Student: A tyrosine stands out at this site on recombination protein RecR from Oceanospirillaceae, one helical turn from a pair of arginines. Here is the target: MASRPRDYQLLCEAIDGLPGIGAQAAERLAEWLVYRGDVGQLSDILTRIKHSEHCKHCNRIQCQQDCQSGDDAARFFVVTSTEMLLEQLSMLVDYCGPLFVLHGELSPANGTGPSQLCMDDLLASVEAFPDASLLVLSSDSVEGRTTAEYIFRRTGRGGERVSVERACEILRGHD

And here is the starting minibinder: MSRRDRLKERFERVMIRLQLAFYDFFDDLEEEGGEESEEIREEKGAWQEFFRRLNRLHDRLFNNQ

The predicted pose of the binder on its target:
């Protein structure tokens, strides 16, 4: 096989390491990025993401909500394990209250612990809303249920682990 | 609910309790402000491998049949 430049090879390996991408797809994507794609645009976007900090209140980058503006009377605090779950909830209800995204679930097998999920920031954020019950949107897996139970234990708050649909019912107040 | 579904749920509740106990123990060690010693890191690694084996058993019993 013909020798490839070191940075080309590193790109193939980086893409191959991404979840859901196999070696052949990584090779095809790397070749497209190097020779056909707008690598400059992608590089600029990745640089801005790299320099974006997670919001201390909601744990999202480039947060456009004022997560601390003046409403400490909220009845609910929404925690989701992923951005996808938050997006799914947002399609069903116009929720403007306090929220936090974990970006994962606890997994001792995978080495995902409370610090990787920014649990200390969650605990601090929840304290700003003393009357809020937690609605935890995490998966129905062992990991998702462990994550929710850990949060309830560490916050000392009442609430429930909910599906997106159940969260929508509760937030609409039509129960 | 089938007997298999009830046994699966019981197994999963045990898994959840073990995972919570793991985090309760190691969170307490981190909150005491110590850097992880090599002994603590090795103990964490052994627990992580235990959970990997437990996950494989769960899959074999309930998800790969």
């Amino acid at each position: 096989m013909a020798s490839r430049p070191r940075d080309y090879q590193l790109l193939c390996e980086a893409i191959d390491g991404l979840p859901g991408i196999g070696a052949q797809a990584a090779e095809r994507l790397a070749e497209w990025l190097v020779y056909r794609g707008d690598v400059g645009q992608l590089s600029d976007i990745l640089t801005r993401i790299k320099h974006s900090e997670h919001c201390k209140h909601c744990n999202r980058i480039q947060c456009q909500q004022d997560c601390q503006s003046g409403d400490d009377a909220a009845r609910f605090f929404v925690v989701t394990s992923t951005e996808m779950l938050l997006e799914q909830l947002s399609m069903l209800v116009d929720y403007c209250g306090p929220l936090f995204v974990l970006h994962g679930e606890l997994s001792p097998a995978n080495g995902t612990g409370p610090s990787q999920l920014c649990m200390d920031d969650l605990l601090a954020s929840v304290e700003a809303f003393p009357d809020a019950s937690l609605l935890v949107l995490s998966s129905d897996s062992v990991e998702g249920r462990t994550t929710a139970e850990y949060i309830f234990r560490r916050t000392g708050r009442g609430g429930e682990r909910v599906s997106v649909e159940r969260a929508c019912e509760i937030l609409r107040g039509h129960d | 609910m089938s007997r298999r579904d009830r046994l699966k749920e019981r197994f999963e509740r045990v898994m959840i309790r073990l995972q919570l106990a793991f985090y309760d123990f190691f969170d307490d060690l981190e909150e005491e402000g110590g850097e992880e010693s090599e002994e603590i890191r090795e103990e964490k690694g052994a627990w992580q491998e235990f959970f990997r084996r437990l996950n494989r058993l769960h899959d074999r019993l309930f998800n790969n049949q």

Tutor: That is Tyr150. Residues numbered above 100 are the target's, and the rest are the binder's. Every structure and outcome we discuss is computed, not measured.

Student: Suppose I mutate glutamate 12 to arginine, isoleucine 16 to threonine and arginine 52 to lysine. What happens to binding?

Tutor: Predicted binding falls sharply. Arg12 pairs with Asp140, but puts positive charge beside Arg145, formerly Glu12's salt-bridge partner. Thr16 loses Val142, and Lys52 drops the hydrogen bond to Ala109's backbone.

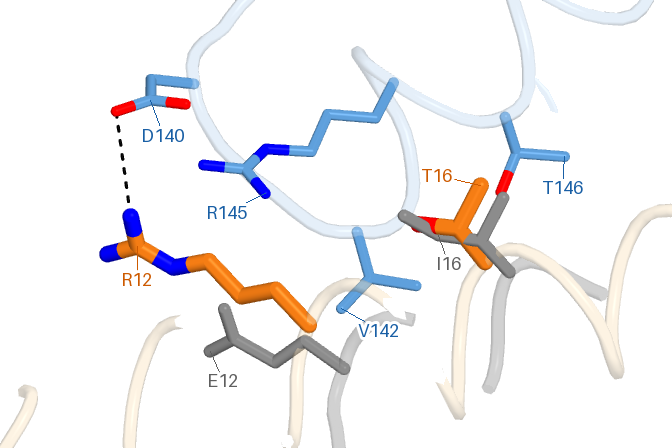
Glutamate 12 to arginine and isoleucine 16 to threonine near Asp140, Val142, Arg145 and Thr146, with old side chains gray, new ones orange and the target's blue. Throughout, dashed lines are the polar contacts of just the one model drawn; the discussion ignores those that don't recur across predictions.

Student: Is the target bound less tightly after glutamate 9 to lysine, glutamate 12 to phenylalanine and leucine 20 to isoleucine?

Tutor: Yes, much less tightly in the model. Ile20 keeps leucine's neighbors, but both salt bridges to Arg145 vanish, a plausible cause.

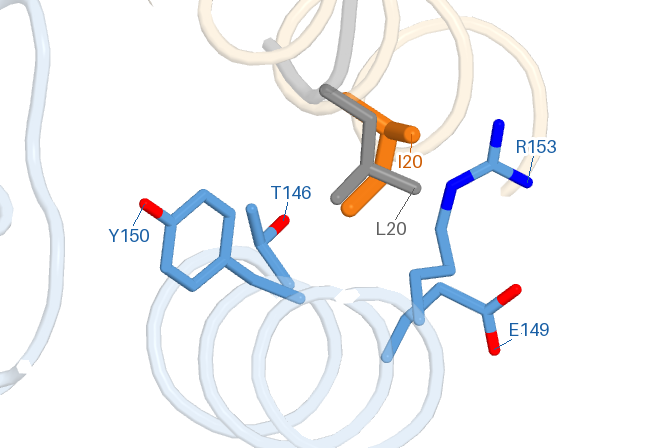
Leucine 20 to isoleucine beside Thr146, Glu149, Tyr150 and Arg153.

Student: Rate glutamate 31 to aspartate, phenylalanine 51 to methionine and arginine 52 to proline: helps, hurts or neutral?

Tutor: Hurts badly, by prediction. Position 31 stays out of contact, while Met51 loses Ala109. Proline cannot donate arginine's hydrogen bond and may distort the second helix.

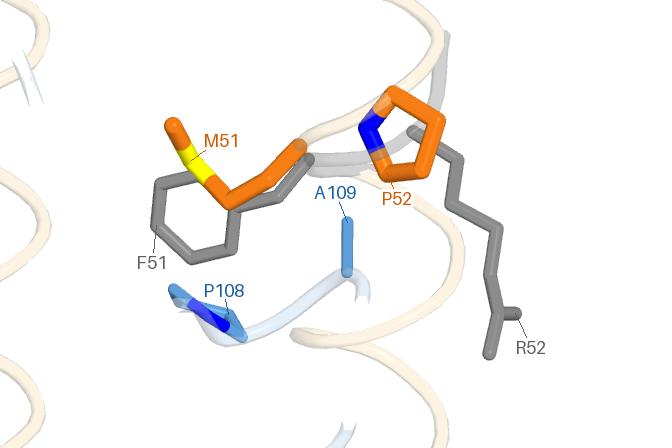
Phenylalanine 51 to methionine and arginine 52 to proline beside Pro108 and Ala109.

Student: What follows from glutamine 19 to asparagine, tyrosine 23 to phenylalanine and asparagine 63 to isoleucine?

Tutor: Predicted binding increases, making this the best design so far, and all three carry forward. The shorter Asn19 keeps the hydrogen bond to Thr146 and adds packing there. Phe23 gives up hydrogen bonds to the Ser107 and Thr112 backbones but still nestles among Leu106, Pro108, Gly113, Pro114 and Tyr150, so the ring may matter more than the hydroxyl. Ile63 has no lasting contact. No mutation can take sole credit.

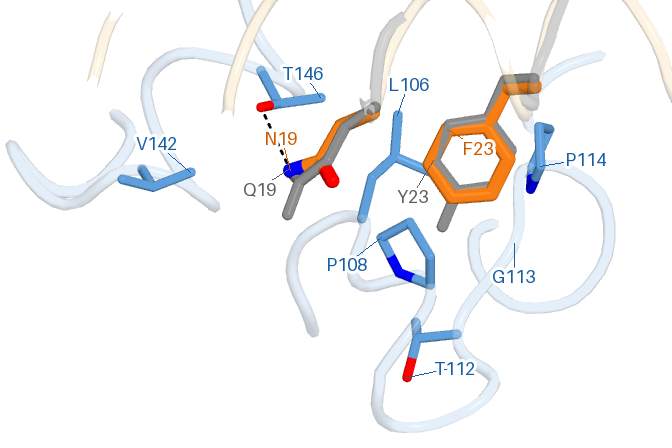
Tyrosine 23 to phenylalanine and glutamine 19 to asparagine among Leu106, Pro108, Pro114 and Thr146.

Student: From there, does the grip loosen with glutamate 12 to valine, leucine 20 to histidine and glutamine 48 to isoleucine?

Tutor: Yes, the modelled grip loosens. Val12 cannot pair with Arg145. His20 hydrogen-bonds to Thr146's backbone but leaves Arg153, and Ile48's packing against Ala109 apparently doesn't compensate.

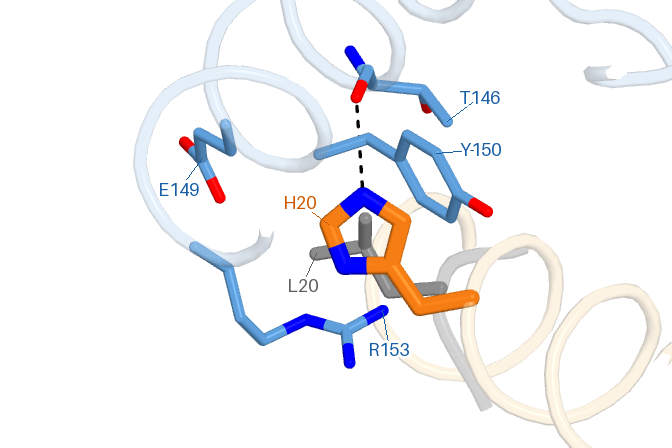
Leucine 20 to histidine beside Thr146, Glu149, Tyr150 and Arg153.

Student: How do you rate glutamate 9 to aspartate, arginine 13 to methionine and leucine 20 to alanine?

Tutor: Very harmful to predicted binding. The shorter Asp9 misses Arg145, and Met13 loses arginine's faint contact there. Ala20 only grazes Thr146, probably leaving bare the surface leucine covers.

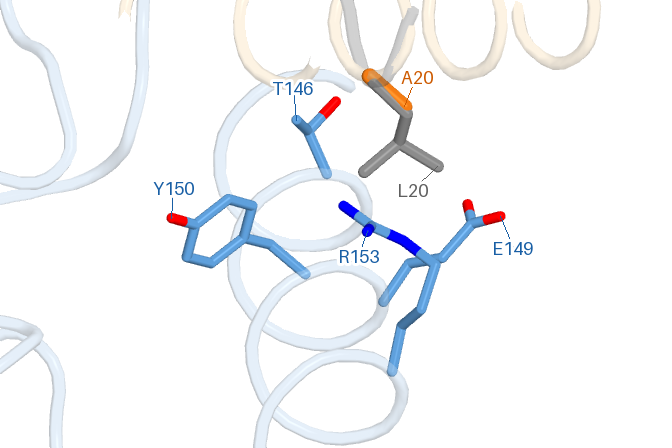
Leucine 20 to alanine facing Thr146, Glu149, Tyr150 and Arg153.

Student: What happens with glutamate 9 to tryptophan, leucine 20 to serine and asparagine 55 to isoleucine?

Tutor: Computed binding decreases. Trp9 forfeits the Arg145 salt bridge, and the small, polar Ser20 merely brushes leucine's partners. Position 55 remains marginal.

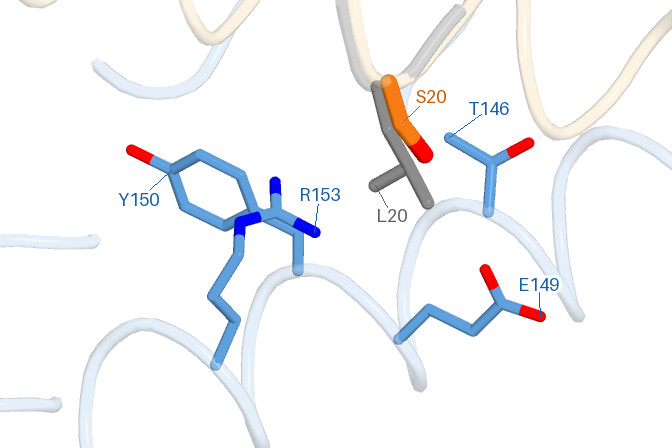
Leucine 20 to serine facing Thr146, Glu149, Tyr150 and Arg153.

Student: Is binding weaker after arginine 13 to aspartate, isoleucine 16 to valine and aspartate 27 to glutamate?

Tutor: No, it is predicted to be about equal, so none carries forward. Asp13 pairs with Arg145 while Glu9 and Glu12 let go, and Val16 keeps isoleucine's contacts. Glu27 retains the Tyr150 hydrogen bond and Arg154 salt bridge, adding packing against Tyr150. Gains and losses may cancel.

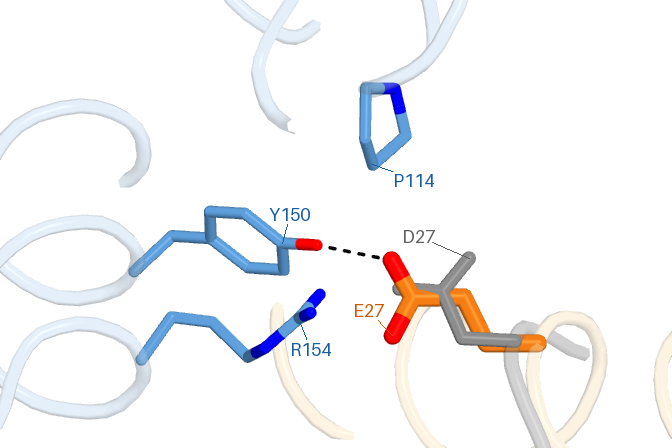
Aspartate 27 to glutamate near Pro114, Tyr150 and Arg154.

Student: Your verdict on glutamate 12 to aspartate, leucine 20 to isoleucine and phenylalanine 23 to tryptophan?

Tutor: They hurt in the model. Asp12 loses the Arg145 salt bridge, while Ile20 keeps its neighbors. The bulkier Trp23 adds Thr112, but Asn19's hydrogen bond disappears, perhaps because the helix shifts.

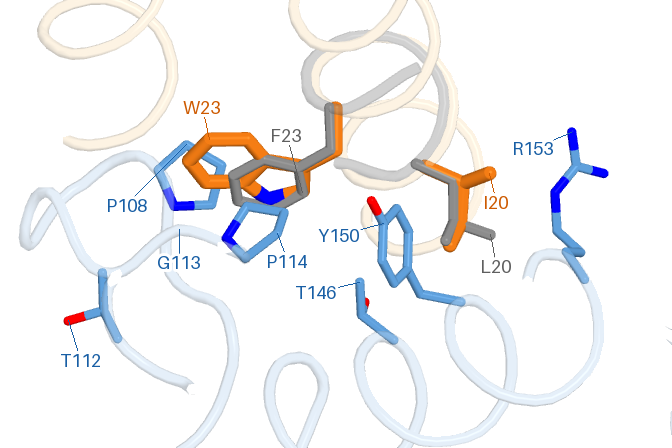
Phenylalanine 23 to tryptophan and leucine 20 to isoleucine near Pro108, Thr112, Thr146 and Tyr150.

Student: Say I introduce leucine 20 to arginine, aspartate 27 to isoleucine and asparagine 55 to tryptophan. What happens?

Tutor: Expected binding drops steeply. Arg20 trades packing for likely repulsion from Arg153. Ile27 touches Pro114 but abandons Tyr150 and Arg154. Trp55's new contacts with Val142 and Glu143 seem too little to offset that.

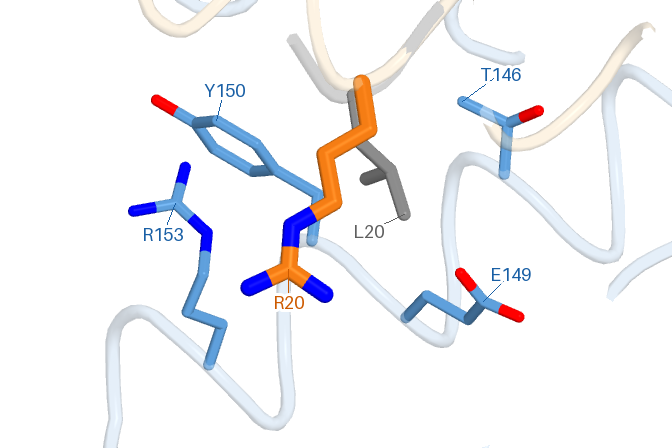
Leucine 20 to arginine beside Thr146, Glu149, Tyr150 and Arg153.

Student: Is the hold looser after arginine 13 to aspartate, asparagine 19 to aspartate and phenylalanine 51 to asparagine?

Tutor: Yes, looser by prediction. Asp19, lacking asparagine's amide donor, loses Thr146. Asp13 only skims Arg145, and Glu9's salt bridge goes too, though Asn51 gains a hydrogen bond to Ala109's backbone.

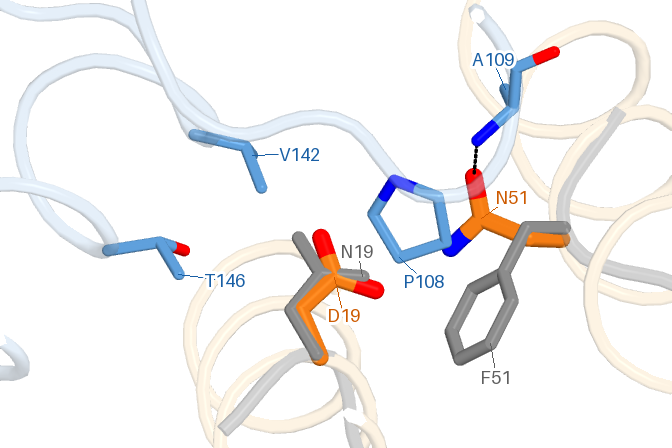
Asparagine 19 to aspartate and phenylalanine 51 to asparagine near Pro108, Ala109 and Thr146.

Student: Rate aspartate 27 to glutamate, glutamate 38 to proline and phenylalanine 51 to leucine.

Tutor: They help predicted binding, and all three enter the best design so far. Glu27's extra methylene again adds Tyr150 packing while preserving the polar contacts. Leu51 still covers Pro108 and Ala109, and Gln48 now hydrogen-bonds to Pro108's backbone, perhaps given room by the smaller leucine. Pro38 stays off the target. Glu27 also appears in the neutral variant, so it may not explain the gain.

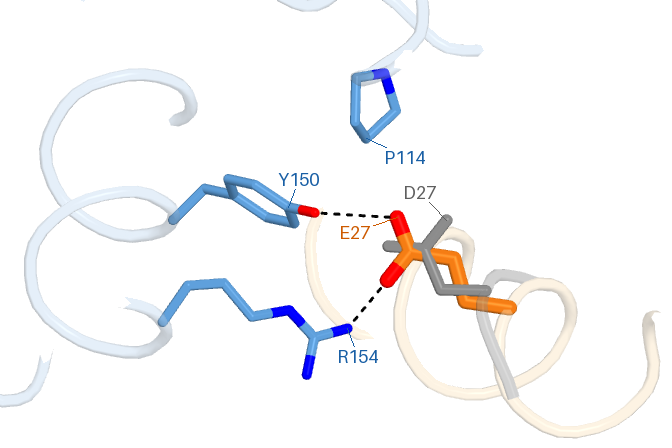
Aspartate 27 to glutamate beside Pro114, Tyr150 and Arg154.

Student: Building on that, what do methionine 15 to valine, leucine 20 to isoleucine and phenylalanine 22 to methionine do?

Tutor: Modelled binding decreases greatly. All three keep their partners and only Gln48's hydrogen bond goes, so contacts explain little. Beta-branched valine and isoleucine may suit the helix less well.

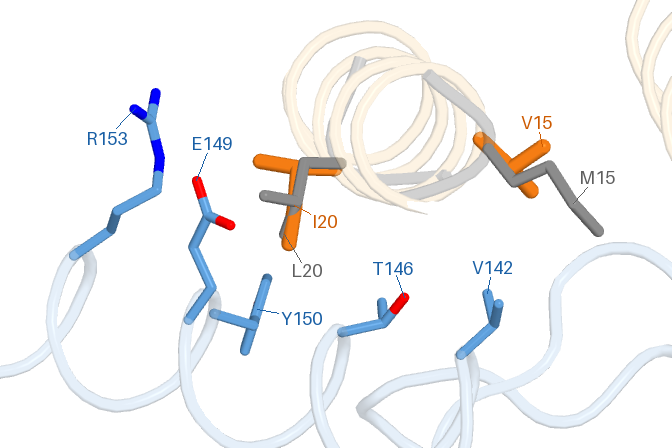
Leucine 20 to isoleucine and methionine 15 to valine near Val142, Thr146, Tyr150 and Arg153.

Student: Does affinity fall with asparagine 19 to tyrosine, phenylalanine 22 to isoleucine and glutamate 27 to tyrosine?

Tutor: Yes, predicted affinity falls a long way. Tyr19 reaches Val142 but loses the Thr146 hydrogen bond, and Ile22 leaves Pro108. Tyr27 leans against Arg154 with no charge to pair with it.

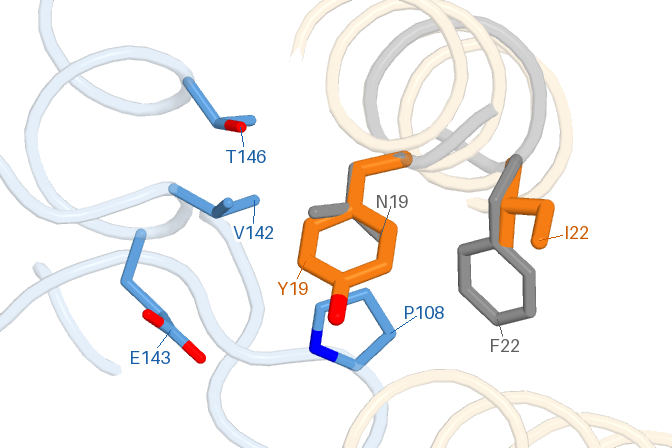
Asparagine 19 to tyrosine and phenylalanine 22 to isoleucine near Pro108, Val142 and Thr146.

Student: Helpful, harmful or neutral: phenylalanine 23 to histidine, aspartate 24 to asparagine and glutamate 27 to glutamine?

Tutor: Very harmful in the predictions. The neutral amides still touch Arg153 and Arg154 but form no salt bridges, suggesting that charge matters. Gln27 also loses Tyr150, and the more polar His23 loses Gly113.

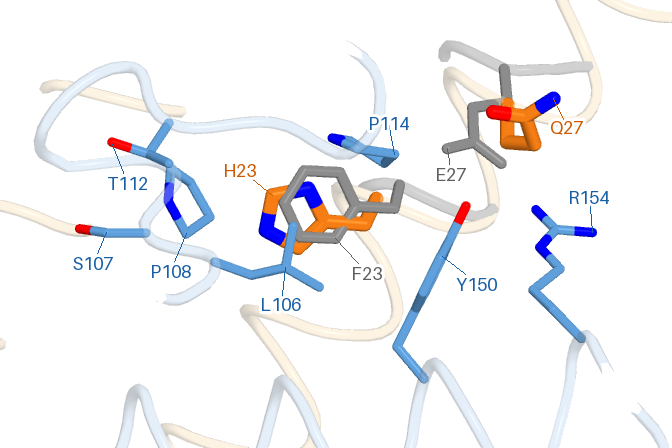
Phenylalanine 23 to histidine and glutamate 27 to glutamine near Pro108, Pro114, Tyr150 and Arg154.

Student: What happens after leucine 20 to asparagine, glutamate 27 to tyrosine and leucine 51 to isoleucine?

Tutor: Computed binding declines. Asn20 hydrogen-bonds to Arg153 and Thr146's backbone but stops packing against Glu149 and Tyr150. Tyr27 exchanges Tyr150 and Arg154 for Pro114 and Ser115, and Ile51 loses Ala109.

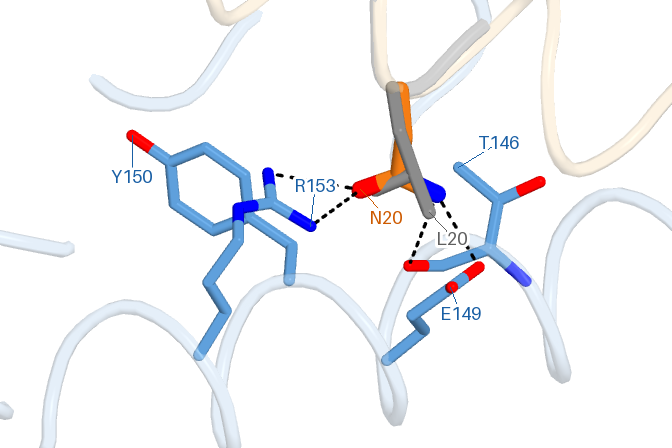
Leucine 20 to asparagine beside Thr146, Glu149, Tyr150 and Arg153.

Student: Is the target held less tightly after isoleucine 16 to valine, leucine 20 to glutamate and aspartate 24 to glutamate?

Tutor: Yes, less tightly in the model. Val16 and Glu24 keep their partners. Glu20 gains a salt bridge to Arg153 but loses Thr146, and burying its charge near Glu149 may be costly.

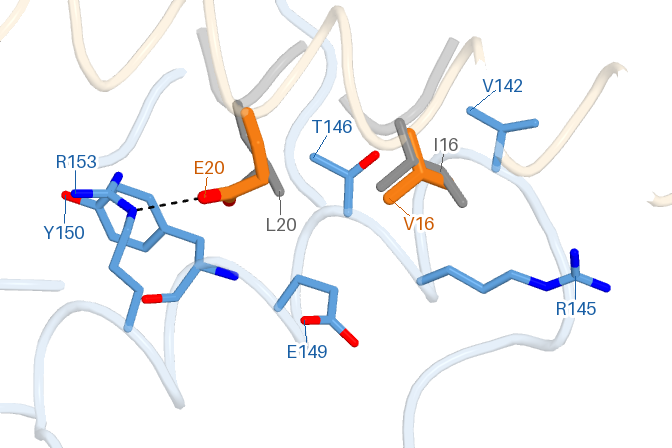
Leucine 20 to glutamate and isoleucine 16 to valine near Val142, Glu149, Tyr150 and Arg153.

Student: How would you rate isoleucine 16 to valine, asparagine 19 to glutamate and glutamate 30 to alanine?

Tutor: They hurt predicted binding. Glu19 keeps the Thr146 hydrogen bond but sits near Glu143, which probably repels it. Val16 adds contact with Thr146, and position 30 stays clear of the target.

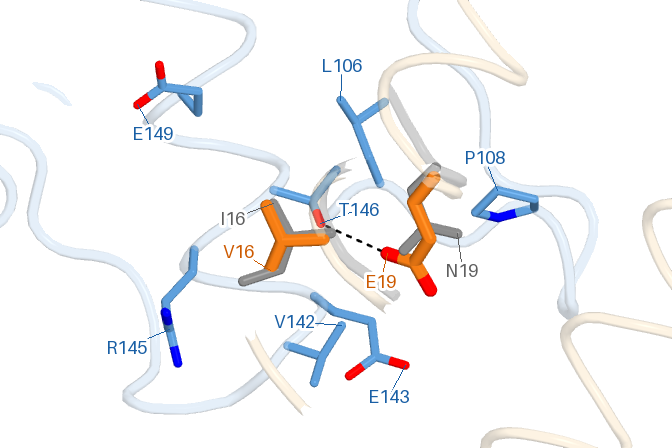
Asparagine 19 to glutamate and isoleucine 16 to valine near Pro108, Val142, Glu143 and Thr146.

Student: Which design is best overall?

Tutor: The one carrying Asn19, Phe23, Glu27, Pro38, Leu51 and Ile63, whose interface is confidently predicted: MSRRDRLKERFERVMIRLNLAFFDFFEDLEEEGGEESPEIREEKGAWQEFLRRLNRLHDRLFINQ

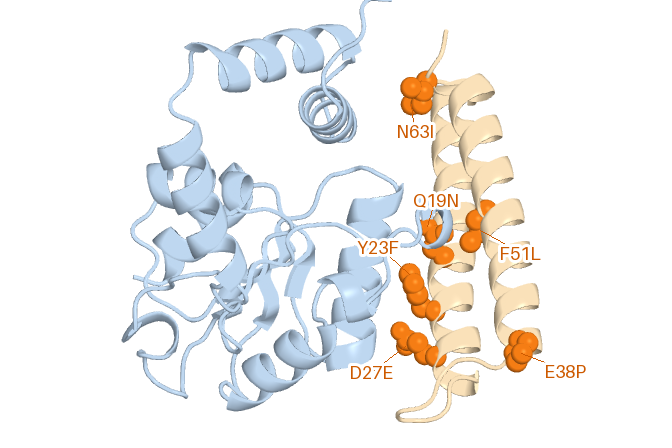
The whole final complex, with the target pale blue, the binder pale orange and side chains that differ from the start as orange spheres.

Student: So what does this target want?

Tutor: The predictions favor a hydrophobic center flanked by acids. Leu20 covers Thr146, Glu149, Tyr150 and Arg153; Phe23 lies between Tyr150 and the Pro108 to Pro114 stretch; Met15 and Ile16 meet Val142; and Phe22 and Leu51 rest against Pro108. Glu9 and Glu12 pair with Arg145, Asp24 with Arg153, and Glu27 with Arg154. Hydrogen bonds run from a small, neutral Asn19 to Thr146, and from Gln48 and Arg52 to the Pro108 and Ala109 backbones.

They disfavor removing those acids, shortening them at 9 or 12, placing positive charge beside the arginines, and putting an acid or bulky ring at 19. Every variant replacing Leu20 fares worse, even with isoleucine. Because the mutations come in groups, each preference is an inference.